Binding an acidic sheet and an aromatic loop on a PepSY domain protein

The target, a PepSY domain-containing protein from Aeromonadales, poses two chemical problems at one site. Its strands carry many carboxylates, which are costly to remove from water unless they receive charged or hydrogen-bonding partners. Beside them, a loop presents a tryptophan and a phenylalanine, whose rings offer a largely nonpolar surface.

Target sequence: MKTKIILALTTVAFALTAHAAQDPVPEIIFVPDNAQVVEAENKWFGGFELEANISGSTLLDISEQAKAFYTDKGFELSQEQADDDDIELLFVKEQESVEVDIELEHNDIIEYSVDYETK

Starting binder, a helical protein of 72 residues: QSPEERIATLKEQAKQLHQLAKRILRNIAKEAKRNGMSEEEYMRKVRAVEREKARLEGILKRQIEALERALQ

Backbone model:
């Protein structure tokens, strides 16, 4: 049943993120004001990744904020995939890319992630 | 190929591995929601992907570290 799967995924995520390292978040990483960062780290091969939980917002609102943020920084929205509970965005600029994933979980909590890479 | 060029190549391979693993994990999550996959089956598939990713990352990391030591 979908409800049981959602609860299990949320529980595992909370347990894992309680032990995650948190590096200083570069300004290239969009973090919504009401986000609770649960993982933020430099990738050993280059780039940065962040995961956060958001309550009190919608997928669409967060998506529009991310689009505004990255467009203002000169990125182009290269790909967008959306369904009822998931929005995936890919922003590109020269040798840089940012993937933003916004997923609605149970209890109206949104899992938000940003994956920044450079070439 | 210089050691610096080999390190850059290995880091590019690590990026490709990272992106591949993310795509696989996303597809597993979508399958779990769409088809009602059990928690046990979902976690088994996720852990298998993460284990193989970690193994391959370890190989790349050790090769890079060896090249970095040779440059010291």
């Amino acid at each position: 049943m979908k409800t049981k799967i959602i609860l299990a995924l949320t529980t595992v995520a909370f347990a894992l993120t309680a032990h995650a390292a948190q590096d200083p978040v570069p300004e290239i990483i969009f973090v919504p004001d009401n986000a609770q960062v649960v993982e933020a780290e430099n990738k050993w091969f280059g780039g940065f990744e962040l995961e956060a939980n958001i309550s009190g917002s919608t997928l669409l609102d967060i998506s529009e904020q991310a689009k505004a943020f990255y467009t203002d920084k000169g990125f182009e929205l290269s790909q967008e995939q959306a369904d009822d509970d998931d929005i995936e965005l890919l922003f590109v600029k020269e040798q840089e890319s940012v993937e933003v994933d916004i997923e609605l979980e149970h209890n109206d909590i949104i899992e938000y992630s940003v994956d920044y890479e450079t070439k | 190929q210089s050691p610096e060029e080999r390190i850059a190549t290995l880091k590019e391979q690590a990026k490709q591995l990272h992106q591949l693993a993310k795509r696989i994990l996303r597809n597993i999550a979508k399958e779990a929601k769409r088809n009602g996959m059990s928690e046990e089956e979902y976690m088994r598939k996720v852990r298998a992907v993460e284990r193989e990713k970690a193994r391959l990352e370890g190989i790349l990391k050790r090769q890079i570290e060896a090249l970095e030591r040779a440059l010291q």

Everything said here about binding comes from computed structures and predicted outcomes, with nothing measured.

At the start, the binder's first helix runs from the target's aromatic pair, W44 and F45, across acidic target residues including E117, D115, E99, D101 and E88. Its second helix also meets W44. Each candidate is made from the best design so far and compared with it, and mutations are carried forward only when they improve on it.

1. By the model's reckoning, the A14→I/H18→E candidate is a far weaker binder than the starting design. Originally, binder A14 lies against target W44 and F45, while binder H18 touches F45 and hydrogen-bonds to target D115. The candidate cannot be placed reliably. Crowding by isoleucine and repulsion between glutamate and the acidic sheet are both plausible, but their effects cannot be separated.

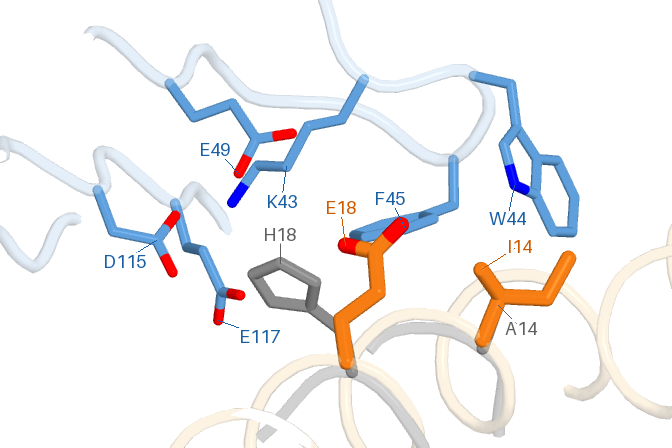
A14→I/H18→E laid onto the earlier pose, with old side chains gray, new ones orange, and target residues, including W44, F45 and D115, blue. Dashes in these pictures mark polar contacts in a single prediction; only those that persist from model to model count as bonds in the text.

2. Bearing K11→Q/K15→L, the binder is predicted to bind less strongly. Both lysines rest against target F45, and binder K15 also hydrogen-bonds to the backbone of target T118. The new binding geometry is uncertain, though removing two positive charges may reduce attraction to this acidic site.

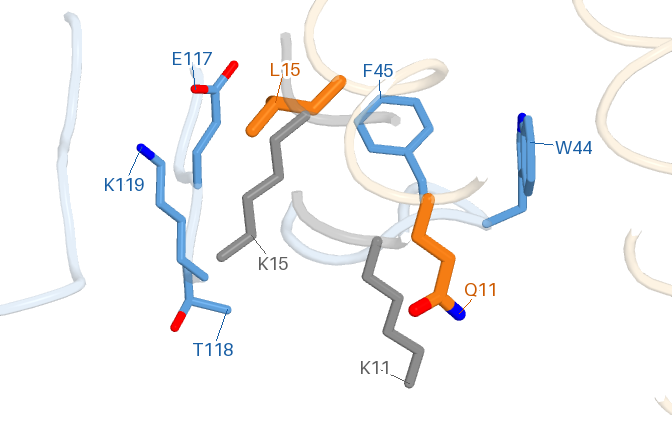
K11→Q/K15→L near target W44, F45, E117 and T118.

3. Under R26→K/E39→Y, the interface is expected to weaken. Binder R26 forms salt bridges with target E88, E99 and D101; in a shifted pose, lysine pairs with D86, E88 and D101. On the second helix, E39 only grazes target A8, and tyrosine finds no lasting partner. These contacts do not reveal which mutation is responsible.

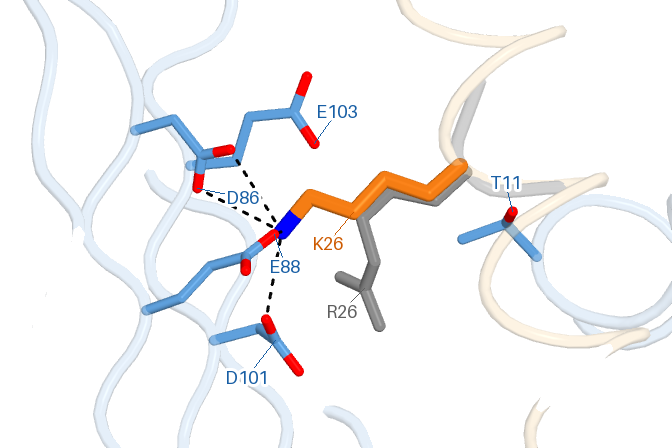
R26→K near target D86, E88 and D101, with the old binder laid onto the new pose.

4. The model rates Q19→R/E57→D a weaker binder than the best design so far. Binder Q19 hydrogen-bonds to target D115 and E117, whereas arginine pairs only with E117. Aspartate at binder position 57 stays against target W44 and adds a hydrogen bond. The pose shifts, bringing other new contacts, but binder H18 loses its bond to D115. Leaving that carboxylate less well partnered may outweigh the gains.

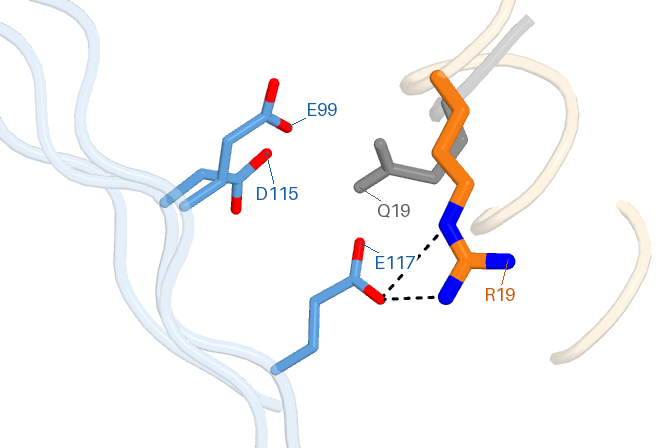
Q19→R beside target E99, D115 and E117.

5. With K15→N, the binder is predicted to bind with about the same strength. Asparagine keeps the contact with target F45 and, as the pose shifts, trades a hydrogen bond to the target's T118 backbone for one to E117. One polar contact seems to compensate for the other, and K15 stays.

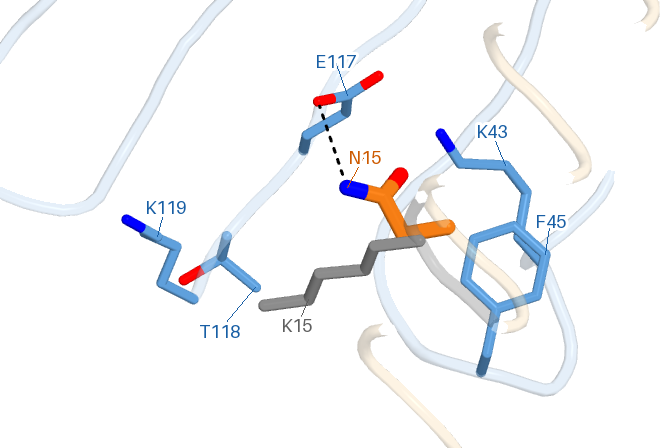
K15→N with target F45, E117 and T118.

6. Under Q19→L, the modelled interface becomes weaker. Leucine cannot make glutamine's hydrogen bonds to target D115 and E117, and merely brushes E99. The binder shifts, and its K22 exchanges target E99 for D101. This single mutation suggests that position 19 needs a hydrogen-bond donor fitted to the neighbouring carboxylates.

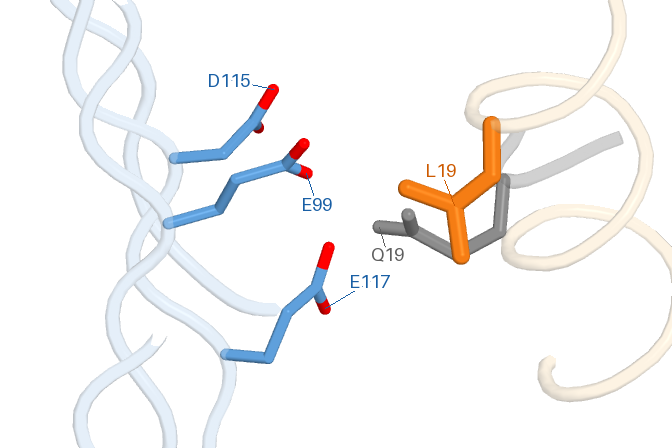
Q19→L beside target E99, D115 and E117.

7. By the model's estimate, K22→H/Y42→V is a weaker binder than the best design so far, still the starting one. Binder K22's salt bridges with target E99 and D115 give way to a histidine hydrogen bond with D101, and valine loses the tyrosine's contact with target L9. In the shifted pose, binder Q19 also loses its hydrogen bonds. A shorter, mostly neutral histidine probably suits this acidic patch poorly, although either mutation could contribute.

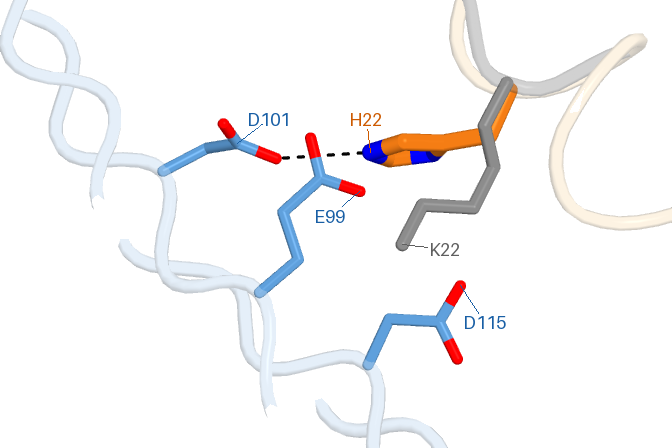
K22→H near target E99, D101 and D115, with the old binder laid onto the new pose.

8. Bearing A29→K, the binder is predicted to bind more strongly. Alanine has no consistent target contact here. With a shift in pose, lysine lies against target L9 and E103 and forms salt bridges with E103, E105 and E111. Its length appears to deliver a positive charge to a glutamate cluster beyond alanine's reach. K29 is carried forward.

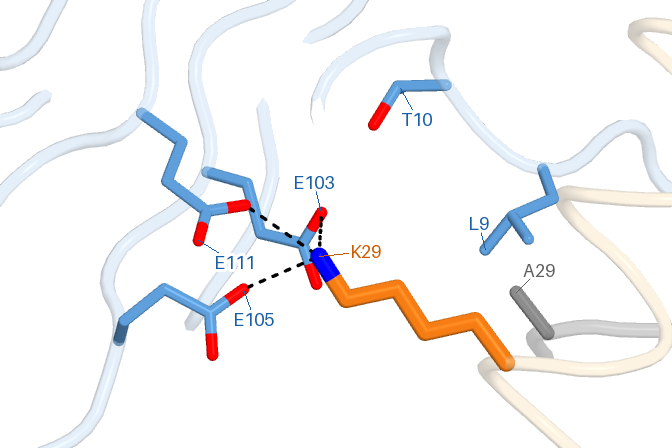
A29→K with target L9, E103, E105 and E111.

9. Under R26→V, the interface is expected to become weaker. In the best design so far, binder R26 pairs with target D101. Valine makes no lasting contact, the pose moves, and binder K22 no longer rests against target D115. A short nonpolar side chain presumably cannot replace a charge that reaches the sheet.

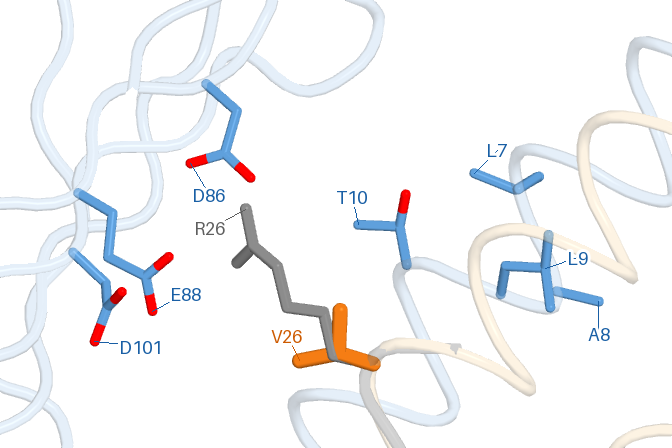
R26→V near target D86, E88 and D101.

10. The model judges N27→R about as good a binder as the best design so far. Neither side chain engages the target steadily, although the pose shifts and binder K11 gains contact with target F45. Extra positive charge seems to offer little without a partner, and the mutation is not kept.

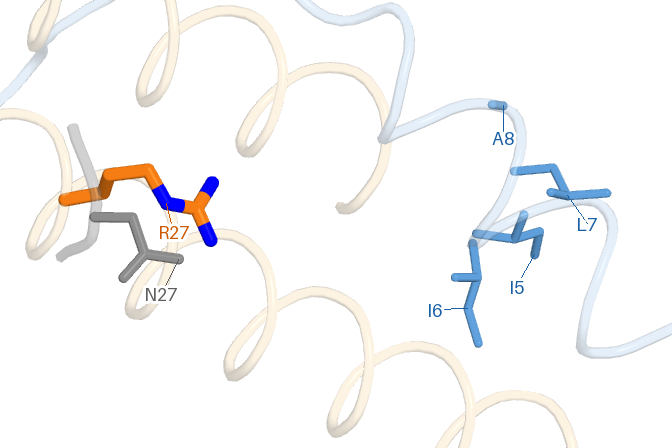
N27→R with target I5, I6, L7 and A8.

11. Carrying K15→R, the binder is predicted to hold the target more tightly. Arginine preserves the contact with target F45 and, in an adjusted pose, replaces the backbone bond to T118 with close contact and a salt bridge to E117. That pairing apparently outweighs the nearby positive charge of target K119. R15 joins K29 in the best design so far.

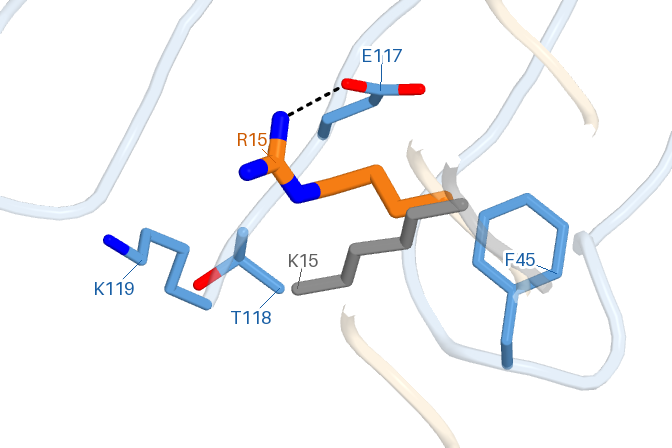
K15→R among target F45, E117, T118 and K119.

12. Under A14→M, the computed interface becomes far weaker. Methionine touches target W44 and F45 just as alanine does, but binder E57 loses its contact with W44. The likely explanation is space: a methyl group lets the rings sit close to both helices, and a larger side chain disturbs that fit even while touching them.

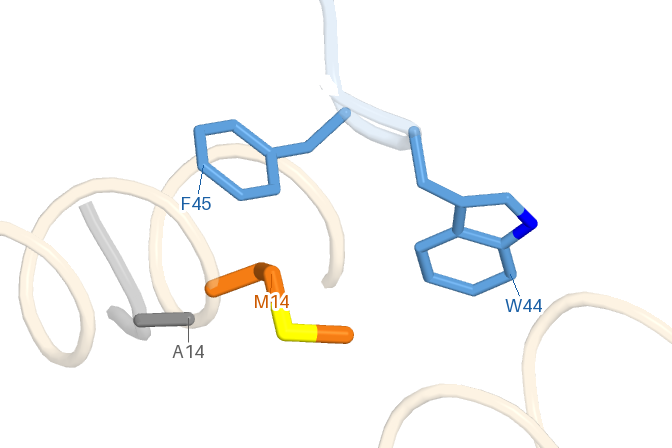
A14→M beside target W44 and F45.

13. By the model's reckoning, E57→D/I59→K roughly equals the best design so far. Aspartate keeps glutamate's contact with target W44 and adds a hydrogen bond, and binder L60 also meets the ring. Binder position 59 has no stable partner before or after. Neither mutation is kept, but the tolerance of D57 here hints that Q19→R was the costly change in candidate 4.

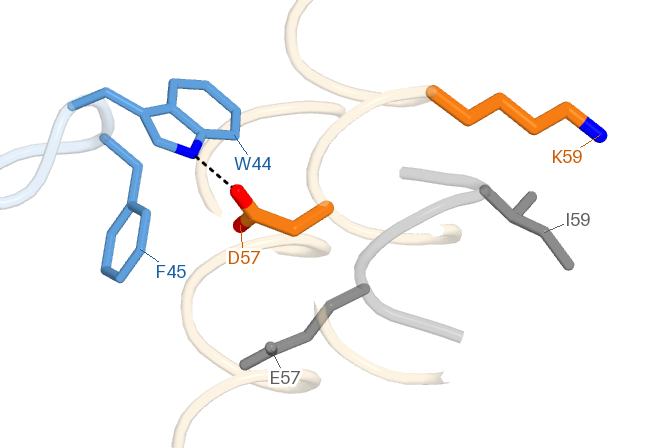
E57→D/I59→K with target W44 and F45.

14. Bearing H18→R, the binder is predicted to bind far less strongly. Histidine lies against target K43 and F45 and hydrogen-bonds to D115. Arginine still touches K43 and F45 and gains a salt bridge with target E49, but it gives up D115 and brings its charge close to K43. Binder Q19 also loses its bond to target E117. Repulsion and lost hydrogen bonds plausibly cost more than new ion pairs return.

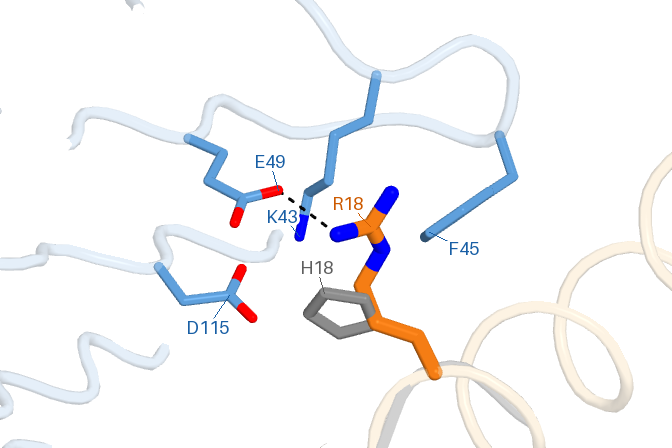
H18→R near target K43, F45, E49 and D115, with the old binder laid onto the new pose.

15. Under R26→K/I64→V, the interface is predicted to become far stronger. Binder R26 here pairs with target D86, E88, E99 and D101, and lysine retains only E88 and D101. Valine, like isoleucine, touches target W44. Elsewhere, binder K29 settles against target E103, binder K33 pairs with target D85, and binder L60 meets W44. The smaller side chains may let the helices seat better, but neither can take the credit alone, especially as R26→K also appears in the weaker candidate 3. Both are carried forward.

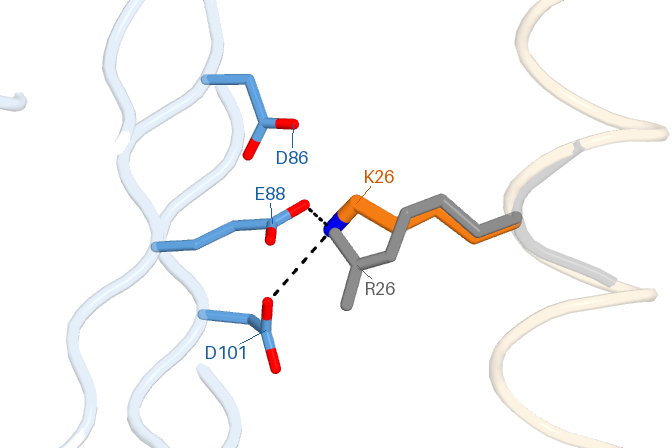
R26→K near target D86, E88 and D101, with the old binder laid onto the new pose.

16. The model rates A14→R a far weaker binder than the best design so far. Alanine sits against target W44 and F45, whereas the arginine candidate has no reliable placement. Together with the methionine result, and consistent with the earlier isoleucine, this suggests very little room at binder position 14.

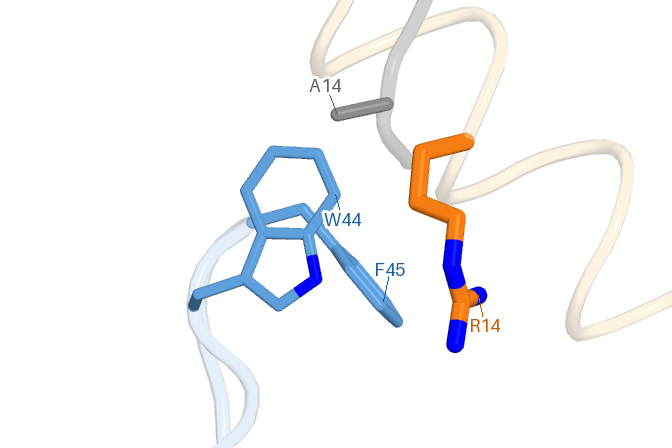
A14→R beside target W44 and F45.

17. With K61→P, the binder is expected to bind far less strongly. Proline still touches target W44, as lysine does, but binder E57 loses contact with the ring. Proline lacks the backbone amide hydrogen that a helix uses, so the damage probably comes from distorting or destabilizing the second helix.

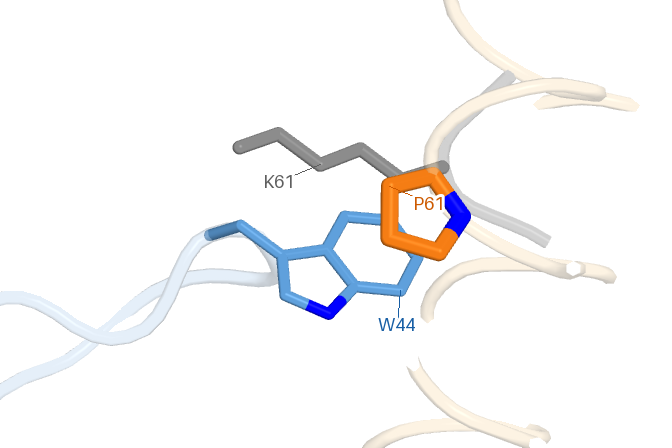
K61→P beside target W44.

18. Under R15→Y, the modelled interface weakens. Tyrosine lies against target F45 and E117 but cannot reproduce arginine's salt bridge. The pose shifts, breaking the links from binder Q19 to target E117 and from binder K33 to target D85. Covering E117 without a polar interaction seems a poor trade.

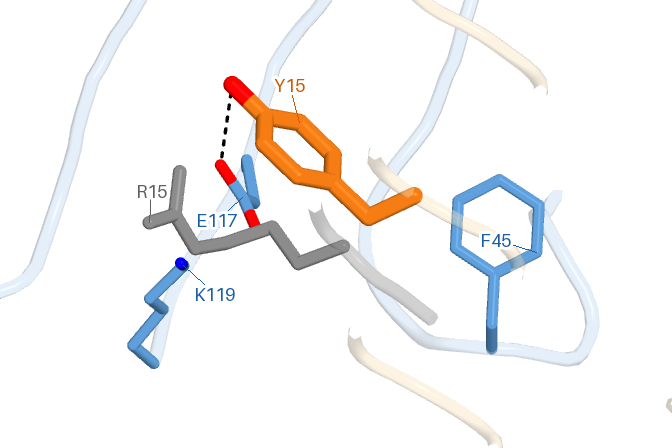
R15→Y with target F45, E117 and K119.

19. By the model's estimate, N35→V binds about as well as the best design so far. Neither residue makes a persistent target contact. Binder K29 loses its close fit against target E103, and binder K33 its salt bridge with target D85, with little apparent cost. The mutation is not kept.

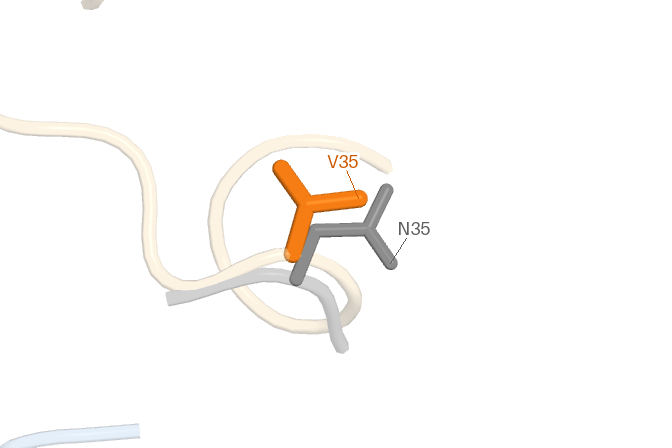
N35→V, with no target residue close enough to be drawn.

The best design overall is candidate 15, which carries K15→R/R26→K/A29→K/I64→V. It is predicted to bind far more strongly than the start, and its interface is modelled with confidence.

Final sequence: QSPEERIATLKEQARQLHQLAKRILKNIKKEAKRNGMSEEEYMRKVRAVEREKARLEGILKRQVEALERALQ

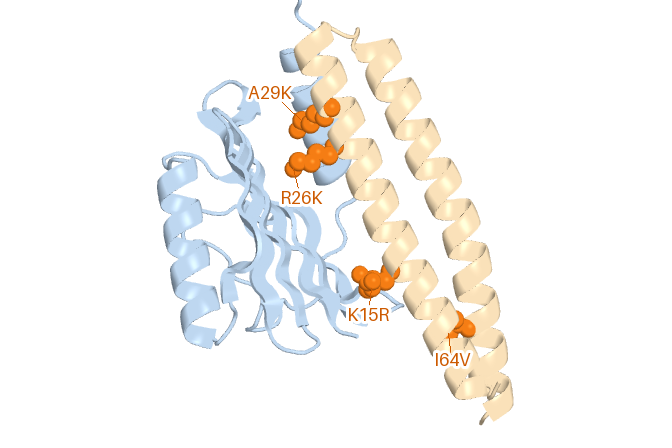
The final complex, with the target pale blue, the binder pale orange and the side chains that differ from the start as orange spheres.

The predictions favor a first helix that places positive charges directly opposite the target's carboxylates. Binder R15 meets target E117, K22 meets E99 and D115, K26 meets E88 and D101, K29 meets E103, E105 and E111, and K33 meets D85 and E103. Position 26 appears to need a long cationic side chain, though lysine's advantage over arginine is unresolved. At binder positions 18 and 19, the preferred residues are histidine and glutamine, which hydrogen-bond around target D115 and E117.

At the target's W44 and F45, the predictions favor alanine at binder position 14, with K11, R15 and H18 against F45 and an intact second helix bringing E57, L60, K61 and V64 against W44. They argue against bulk at 14, arginine at 18, nonpolar replacements at 19 or 26, and proline at 61. Added positive charge is favored where it reaches an acidic partner without displacing the hydrogen bonds already there.